Side-chain changes in a helical minibinder against TsaE

The starting design is a 63-residue, three-helix minibinder that rests mainly through its second and third helices on TsaE, a tRNA threonylcarbamoyladenosine biosynthesis protein from Gammaproteobacteria. All structures and binding effects described here are computed, not measured.

Target sequence: MQKVSFKIEGEAKTVKLGALLSKLCVPLCKELKRSILINLEGDLGAGKTTFSKGFIRACGYDDLVRSPTYTLVEPYEFSDFSVYHFDLYRLVDPEELEYMGIRDYFEKTSVCLIEWPDKAEGLIPEADVIVHFIYSEQKRDVVIESKLLEQSSLEQISEQINK

Starting design: MSEAERKRAEFERVAREILDLLKNHRSGSEYELAKLLNYIFERFSLEDYRLFLEILREARKAQ

Structure prediction before any mutation:
């Protein structure tokens, strides 16, 4: 498990973090021809949705990015990959994941951004990347963990984010 | 037809549609599944949505 920690301040840095992660994960999902699962962890308002918007816009999406809090999933289709933005906040019963066919999303060349992953109660695979947002003195402590991304790639994010 | 009977009939119709899509799975149908769940979630109370999920569970067992 590779890991990096750093602080960020403000919405713009949270957007930039999403963009930096997309530059790592999108080429990787295409190279591996499989889904890359990214769990976004943190309290309400911690930056999960802002990160996701930054990620999706960096892929070249130039329209309104909607929060999927009540829709469970919003798909973003690109020519040779997809991004699926899940928000499991409103999930009533984890069995709903089966009724929505969630496993099929994981079989695509894609990146899955998953907010509130604990609501799935083990019905989704282990994440390839976990991004933790923790409030600290008007800033956010960010921890990124991955078995898939190399330590040098994670350290590069840490070096770039506050430039 | 009473309001309760209309509600149950609608839940059974939507449950059948979900199960038909799952049974006849095709690439891309998964977003339609999310739309069907949201159709009920948005129009009915949380208590009714829980009832719908029970109807859906029972319908799946009957297959």
């Amino acid at each position: 498990m590779q890991k990096v920690s750093f602080k960020i301040e403000g919405e713009a840095k949270t957007v930039k973090l999403g963009a930096l992660l997309s530059k790592l994960c999108v080429p990787l999902c295409k190279e591996l021809k499989r889904s890359i699962l990214i769990n976004l962890e943190g309290d309400l308002g911690a930056g999960k949705t802002t990160f996701s918007k930054g990620f999706i816009r960096a892929c070249g999406y130039d329209d309104l990015v909607r929060s999927p809090t009540y829709t469970l999933v919003e798909p973003y289709e690109f020519s040779d990959f997809s991004v699926y933005h899940f928000d499991l906040y409103r999930l009533v019963d984890p069995e709903e994941l089966e009724y929505m066919g969630i496993r099929d999303y994981f079989e695509k060349t894609s990146v899955c951004l998953i907010e509130w992953p604990d609501k799935a109660e083990g019905l989704i695979p282990e994440a390839d990347v976990i991004v933790h947002f923790i409030y600290s003195e008007q800033k956010r402590d960010v921890v990124i963990e991955s078995k898939l991304l190399e330590q040098s790639s994670l350290e590069q994010i840490s070096e770039q984010i506050n430039k | 037809m009473s309001e309760a009977e209309r509600k149950r009939a609608e839940f059974e119709r939507v449950a059948r549609e979900i199960l038909d899509l799952l049974k006849n799975h095709r690439s891309g149908s998964e977003y339609e599944l999310a739309k069907l769940l949201n159709y009920i979630f948005e129009r009915f109370s949380l208590e009714d949505y829980r009832l719908f999920l029970e109807i859906l569970r029972e319908a799946r067992k009957a297959q």

Residues numbered up to 63 here belong to the binder, and those from 70 upward to the target. Binder leucines 22, 33, 37 and 56 gather around target Y99. On one side, N38, F41 and Y49 meet target R90, while R57 and R60 pair with nearby acidic residues. On the other, E30 lies by target D104, Y105 and K108. Each variant is made from, and compared with, the best design so far, called the reference.

1. S27->V with K35->R ranks far worse. In the reference, S27 only grazes target K108 and K35, also in helix 2, has no steady partner. The variant has no reliable pose, and these sparse contacts do not explain why.

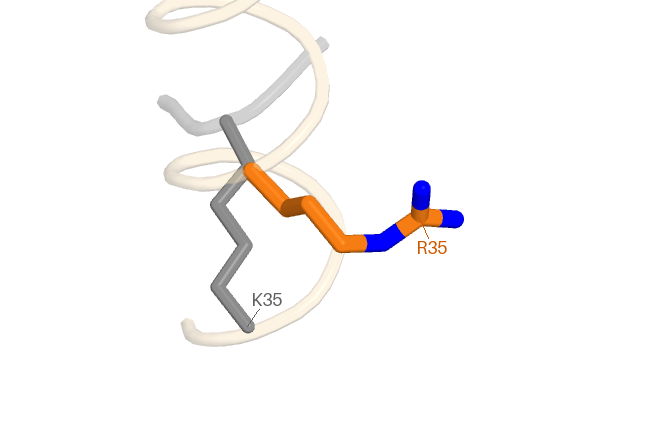
K35->R on the reference pose, with the old side chain gray and the new orange; target residues, blue in close-ups, are too distant to appear. These views use one predicted model apiece and draw its polar contacts as dashes; the discussion ignores those that don't recur across predictions.

2. R26->G, N38->D and F41->H together are predicted to bind much more weakly. Loop residue R26 has no steady contact, but N38 hydrogen-bonds to R90 and the T71 backbone, and F41 lies against R90. Disturbing this patch may be responsible, though the new contacts cannot be assigned.

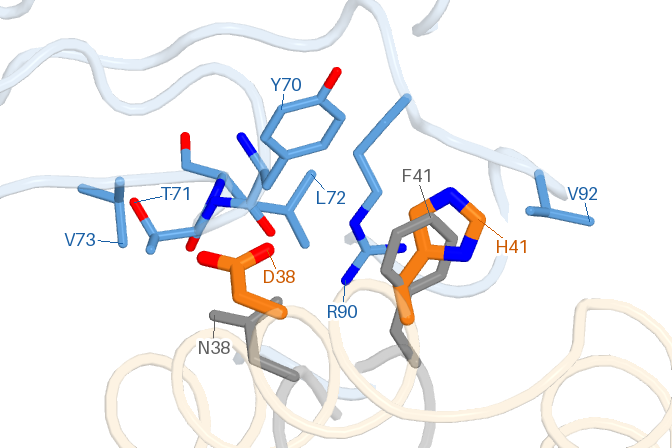
F41->H and N38->D on the reference pose, near target Y70, T71 and R90.

3. K7->R, F41->H and L56->V make the design far less likely to bind, by the model. K7 lies outside the interface, whereas F41 and L56 touch R90 and Y99 respectively. No dependable pose emerges, and the recurrence of H41 casts suspicion on that smaller, more polar ring.

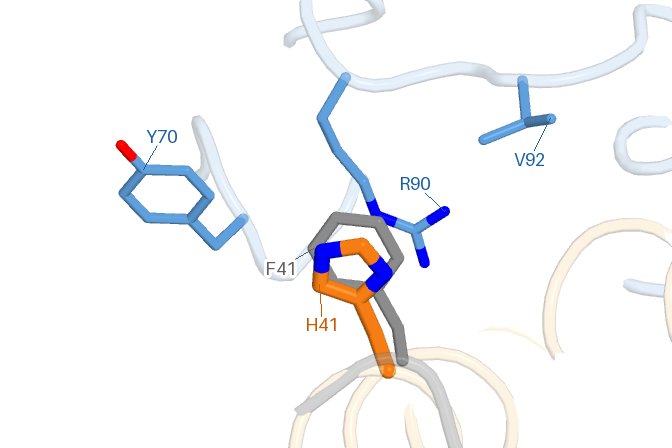
F41->H on the reference pose, beside target Y70, R90 and V92.

4. E30->V, L33->V and F41->Q rank far worse. These helix 2 changes remove the charge that pairs with K108, shorten a side chain covering Y99 and M100, and replace the ring against R90. With the variant's placement uncertain, any of them could contribute.

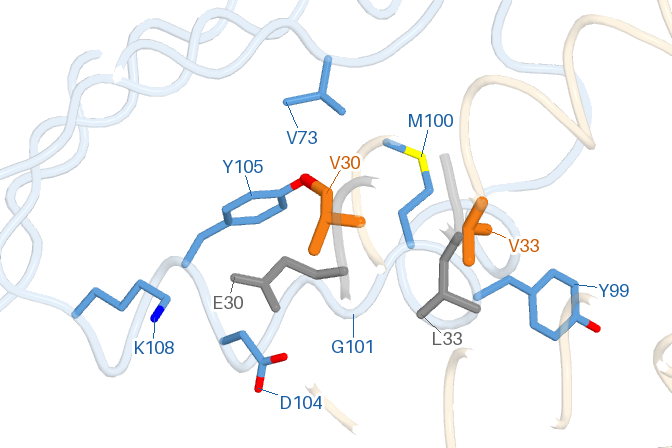
E30->V and L33->V with target Y99, M100, D104 and K108.

5. R26->G with F41->H is predicted to bind much more weakly. The pose is unresolved even with N38 retained. Losing phenylalanine against R90 is a plausible cause, although glycine could also loosen the binder's loop.

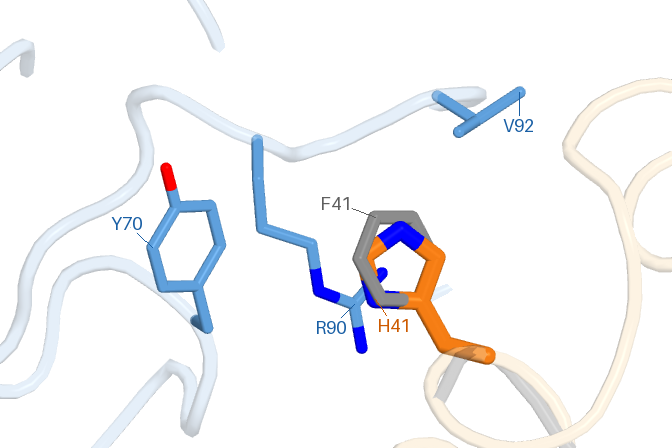
F41->H overlaid on the reference, with target Y70, R90 and V92.

6. S27->V with N38->D ranks far worse. Aspartate lacks the amide donor with which N38 can bond to the T71 backbone, which may matter in this reference. There is no trustworthy pose to test that idea, and the effect of V27 cannot be separated.

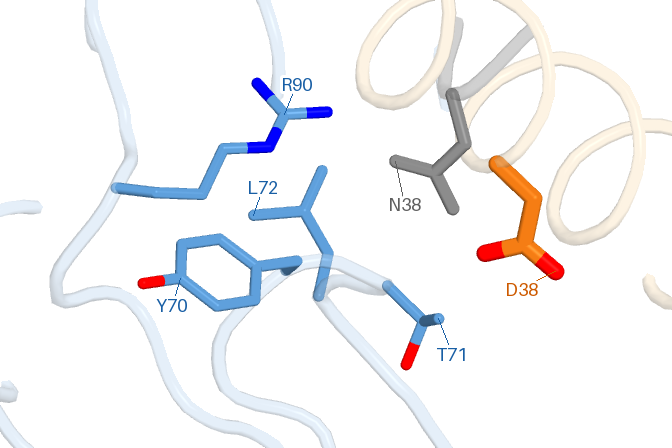
N38->D on the reference pose, among target Y70, T71, L72 and R90.

7. L33->A, L56->V and R60->K are predicted to bind more tightly, and all three are carried forward. A33 largely withdraws from Y99 and M100, V56 stays against Y99, and the salt bridge at position 60 moves from E95 to E98. Binder I18 and L53 now reach Y99 and A34 reaches M100, although a backbone hydrogen bond between E30 and Y105 is lost. The smaller side chains may let their neighbours settle around Y99 and M100.

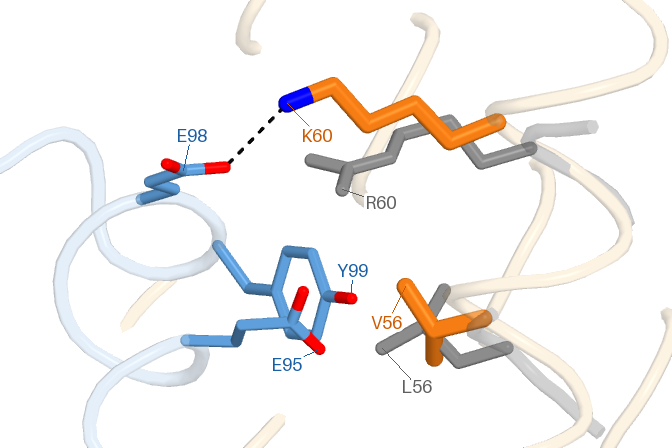
R60->K and L56->V with target E95, E98 and Y99.

8. E30->V with A34->H is far less likely to bind, by the model. V30 keeps the packing of E30 but not its salt bridge to K108. H34 extends beyond M100 to L72 and V73 and bonds to the T71 backbone, yet Y31 loses contacts with V73 and Y105, and L37 leaves M100. Bulk at position 34 may displace the rest of helix 2.

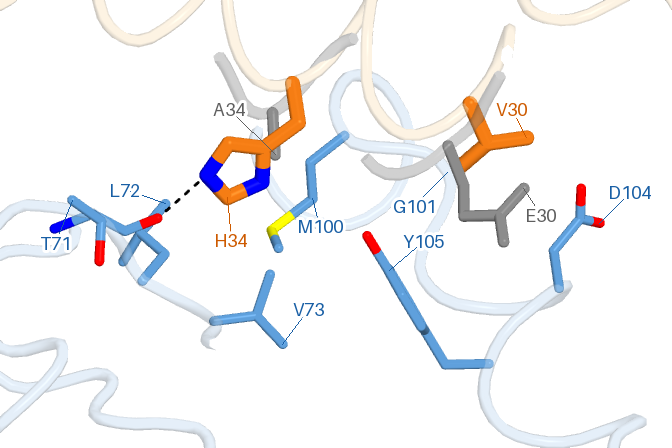
E30->V and A34->H with target T71, V73, M100 and Y105.

9. L37->I with L53->R ranks far worse. Both leucines border Y99, with L37 also touching M100 and L53 touching E96. The variant cannot be placed reliably, but altered branching and a new charge plausibly fit this largely nonpolar cluster poorly.

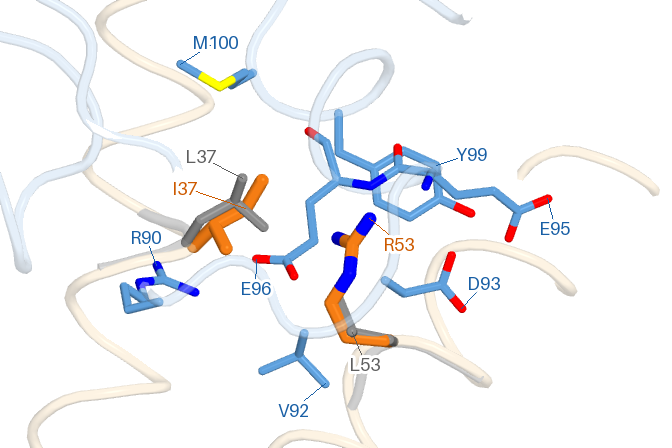
L53->R and L37->I on the reference pose, near target E96, Y99 and M100.

10. V56->P with R57->N is predicted to bind much more weakly. Proline probably distorts helix 3 where V56 meets Y99, and neutral asparagine cannot reproduce the salt bridges from R57 to D93 and E95. No convincing pose is found.

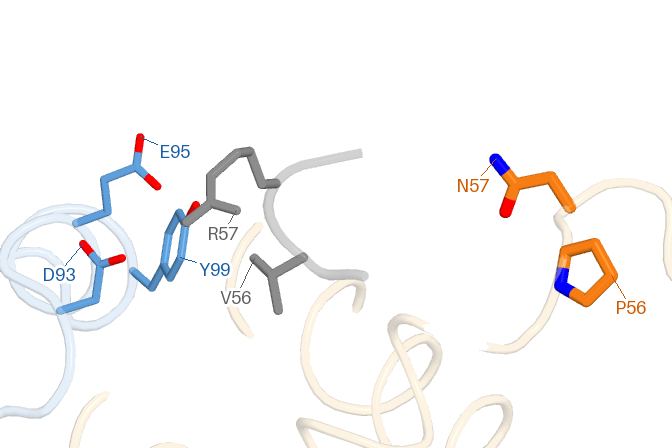
R57->N and V56->P on the reference pose, with target D93, E95 and Y99.

11. I18->W, A34->M and L37->F rank worse. All three keep their old partners, while W18 adds a hydrogen bond to the Y99 backbone and M34 reaches V73. F41 and R57 also gain contacts, but L22 loses Y99, E30 loses K108 and Y31 loses V73. The larger side chains seem to gain ground at their neighbours' expense.

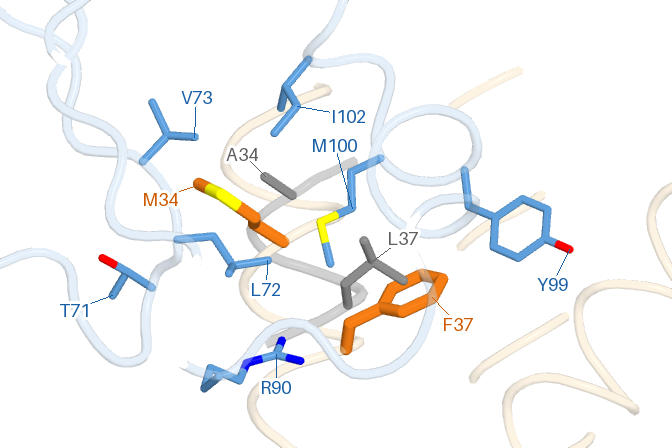
L37->F and A34->M with target V73, Y99 and M100.

12. L53->Q with R57->V leaves the design far less likely to bind, by the model. Helix 3 exchanges a leucine against E96 and Y99 for a polar amide, and loses the charge facing D93 and E95. Either loss could explain the lack of a settled pose.

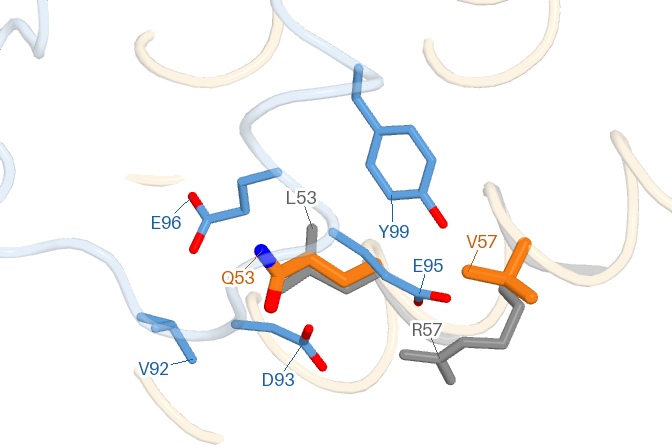
L53->Q and R57->V on the reference pose, by target D93, E95, E96 and Y99.

13. E30->D, Y31->F and A33->E rank far worse. D30 retains a negative charge near D104, F31 removes the hydroxyl from the ring lying on V73 and P75, and E33 brings a carboxylate toward Y99 and M100. Burying that charge could be costly, though the geometry is undetermined.

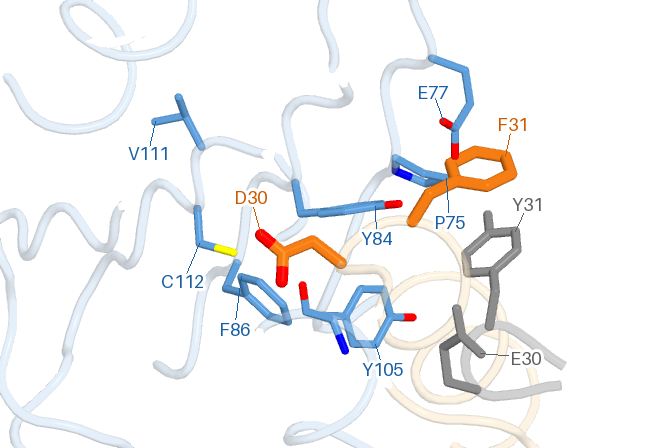
E30->D and Y31->F on the reference pose, near target P75, Y84 and Y105.

14. N38->R with R57->L is predicted to bind much more weakly. A long cation replaces the amide bonded to T71 and R90, while leucine cannot pair with D93 or E95. No firm pose results, possibly because both sites now match the target's charges poorly.

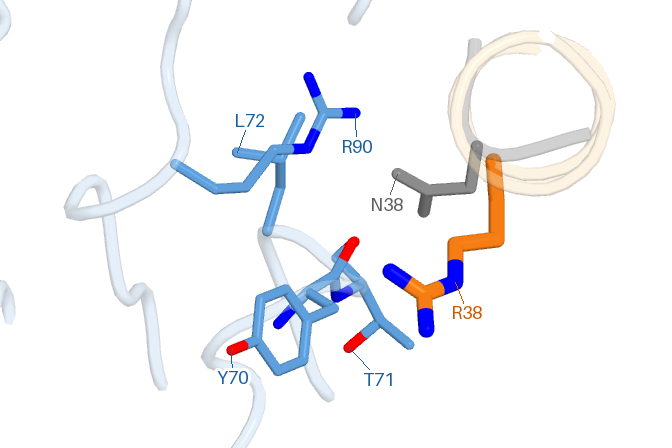
N38->R on the reference pose, with target Y70, T71, L72 and R90.

15. A33->M with L37->F is far less likely to bind, by the model. In the reference, A33 just brushes Y99 and M100 while L37 rests on both. The new contacts are uncertain, but crowding would fit both this result and variant 11.

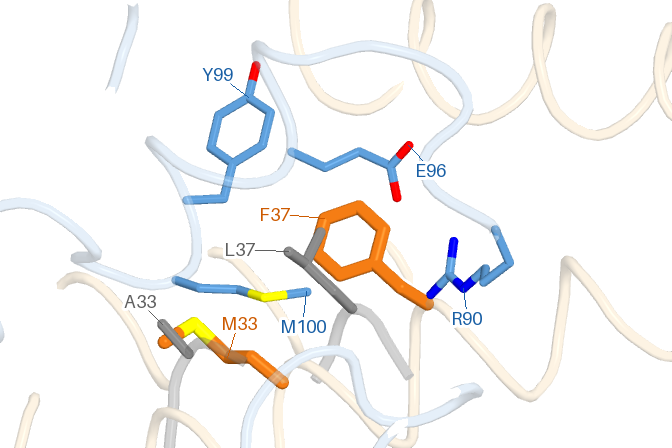
L37->F and A33->M with target R90, E96, Y99 and M100.

16. L22->N with E30->S ranks better and becomes the reference. In helix 1, N22 trades packing on Y99 for a hydrogen bond to its backbone. S30 gives up the K108 salt bridge but bonds to D104 and the G101 backbone. Replacing a repelling charge beside D104 with a hydrogen-bond donor probably helps, although neither change is tested alone.

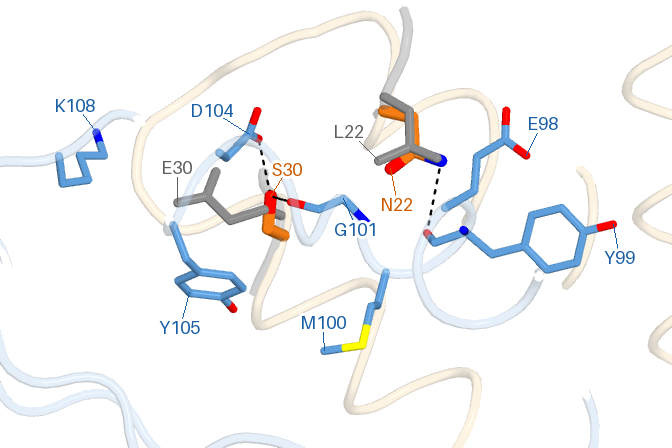
E30->S and L22->N with target Y99, G101, D104 and K108.

17. A33->V with Y49->K is predicted to bind much more weakly. A33 now sits against M100, where valine may be too large. In helix 3, Y49 hydrogen-bonds to both R90 and E96 while covering V92, a combination lysine is unlikely to reproduce. The variant has no well-defined pose.

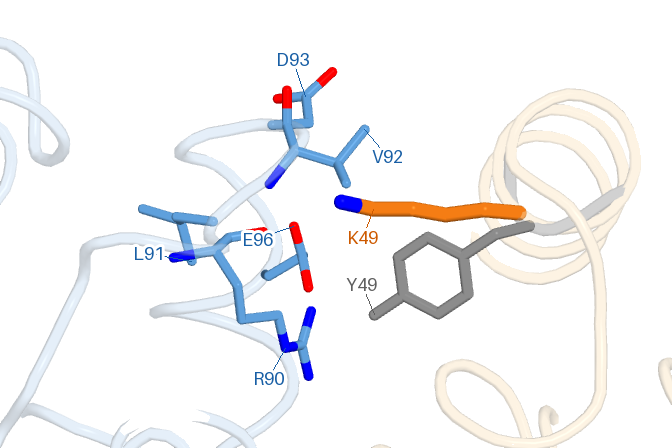
Y49->K on the reference pose, beside target R90, V92 and E96.

18. S27->V with N38->D is more likely to bind, by the model, and both changes are kept. Where S27 has no steady partner, V27 nestles against Y84, D104, Y105 and K108. N38 by now merely touches Y70 and T71, whereas D38 forms a salt bridge with R90 and bonds to the L72 backbone. Binder L37 also gains L72, and E42 gains Y70. The same pair ranks far worse in variant 6, so its value appears to depend on the changes adopted since.

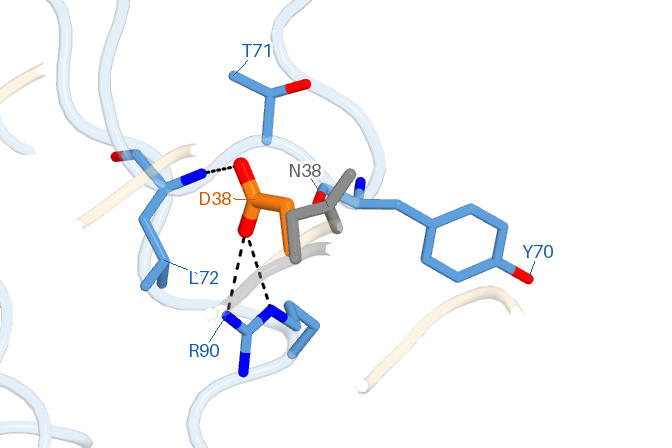
N38->D with target Y70, T71, L72 and R90.

19. R26->E, D38->P and Y49->E rank far worse. Proline removes the carboxylate paired with R90 and may bend helix 2. The glutamates replace an arginine skimming D104 and a tyrosine bonded to E96, so both risk charge repulsion. No credible pose remains to distinguish these effects.

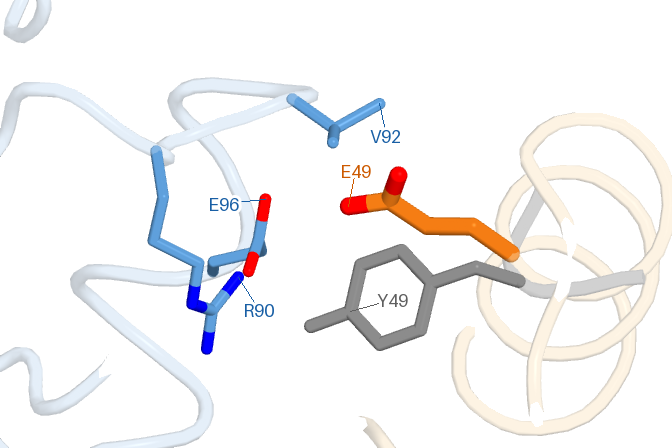
Y49->E on the reference pose, near target R90, V92 and E96.

The best design overall is variant 18, which ranks far better than the start and has a confidently predicted interface. It carries L22->N, S27->V, E30->S, L33->A, N38->D, L56->V and R60->K.

Final design: MSEAERKRAEFERVAREILDLNKNHRVGSSYEAAKLLDYIFERFSLEDYRLFLEIVREAKKAQ

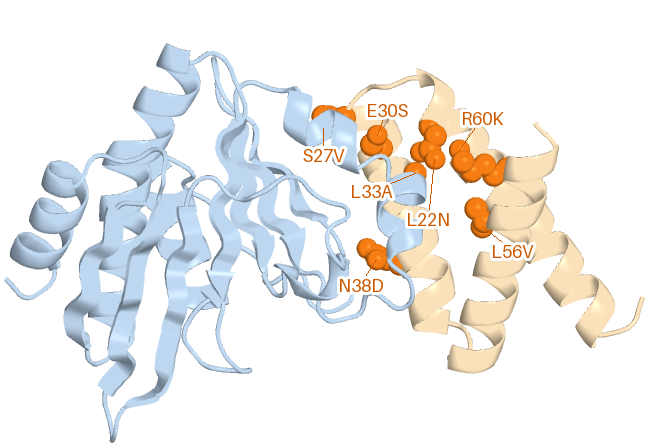
The final complex, with the target pale blue, the binder pale orange and side chains that differ from the start as orange spheres.

The predictions favor a binder that surrounds target Y99 and M100 with moderately sized aliphatic side chains at positions 18, 37, 53 and 56, and with alanines at 33 and 34. Around target R90, they favor F41, the hydrogen-bonding ring of Y49 and, in the final context, D38. Compact, neutral polar residues suit positions 22 and 30, and valine at 27 adds packing near Y105 in that same context. Cations at 57 and 60 complement target D93, E95 and E98.

The predictions disfavor added bulk at 33, 34 and 37, charged or polar replacements at 53, prolines in the contacting helices, and the loss of F41, Y49 or R57. Because every variant combines changes, these preferences are inferred from groups of residues and may shift with their surroundings.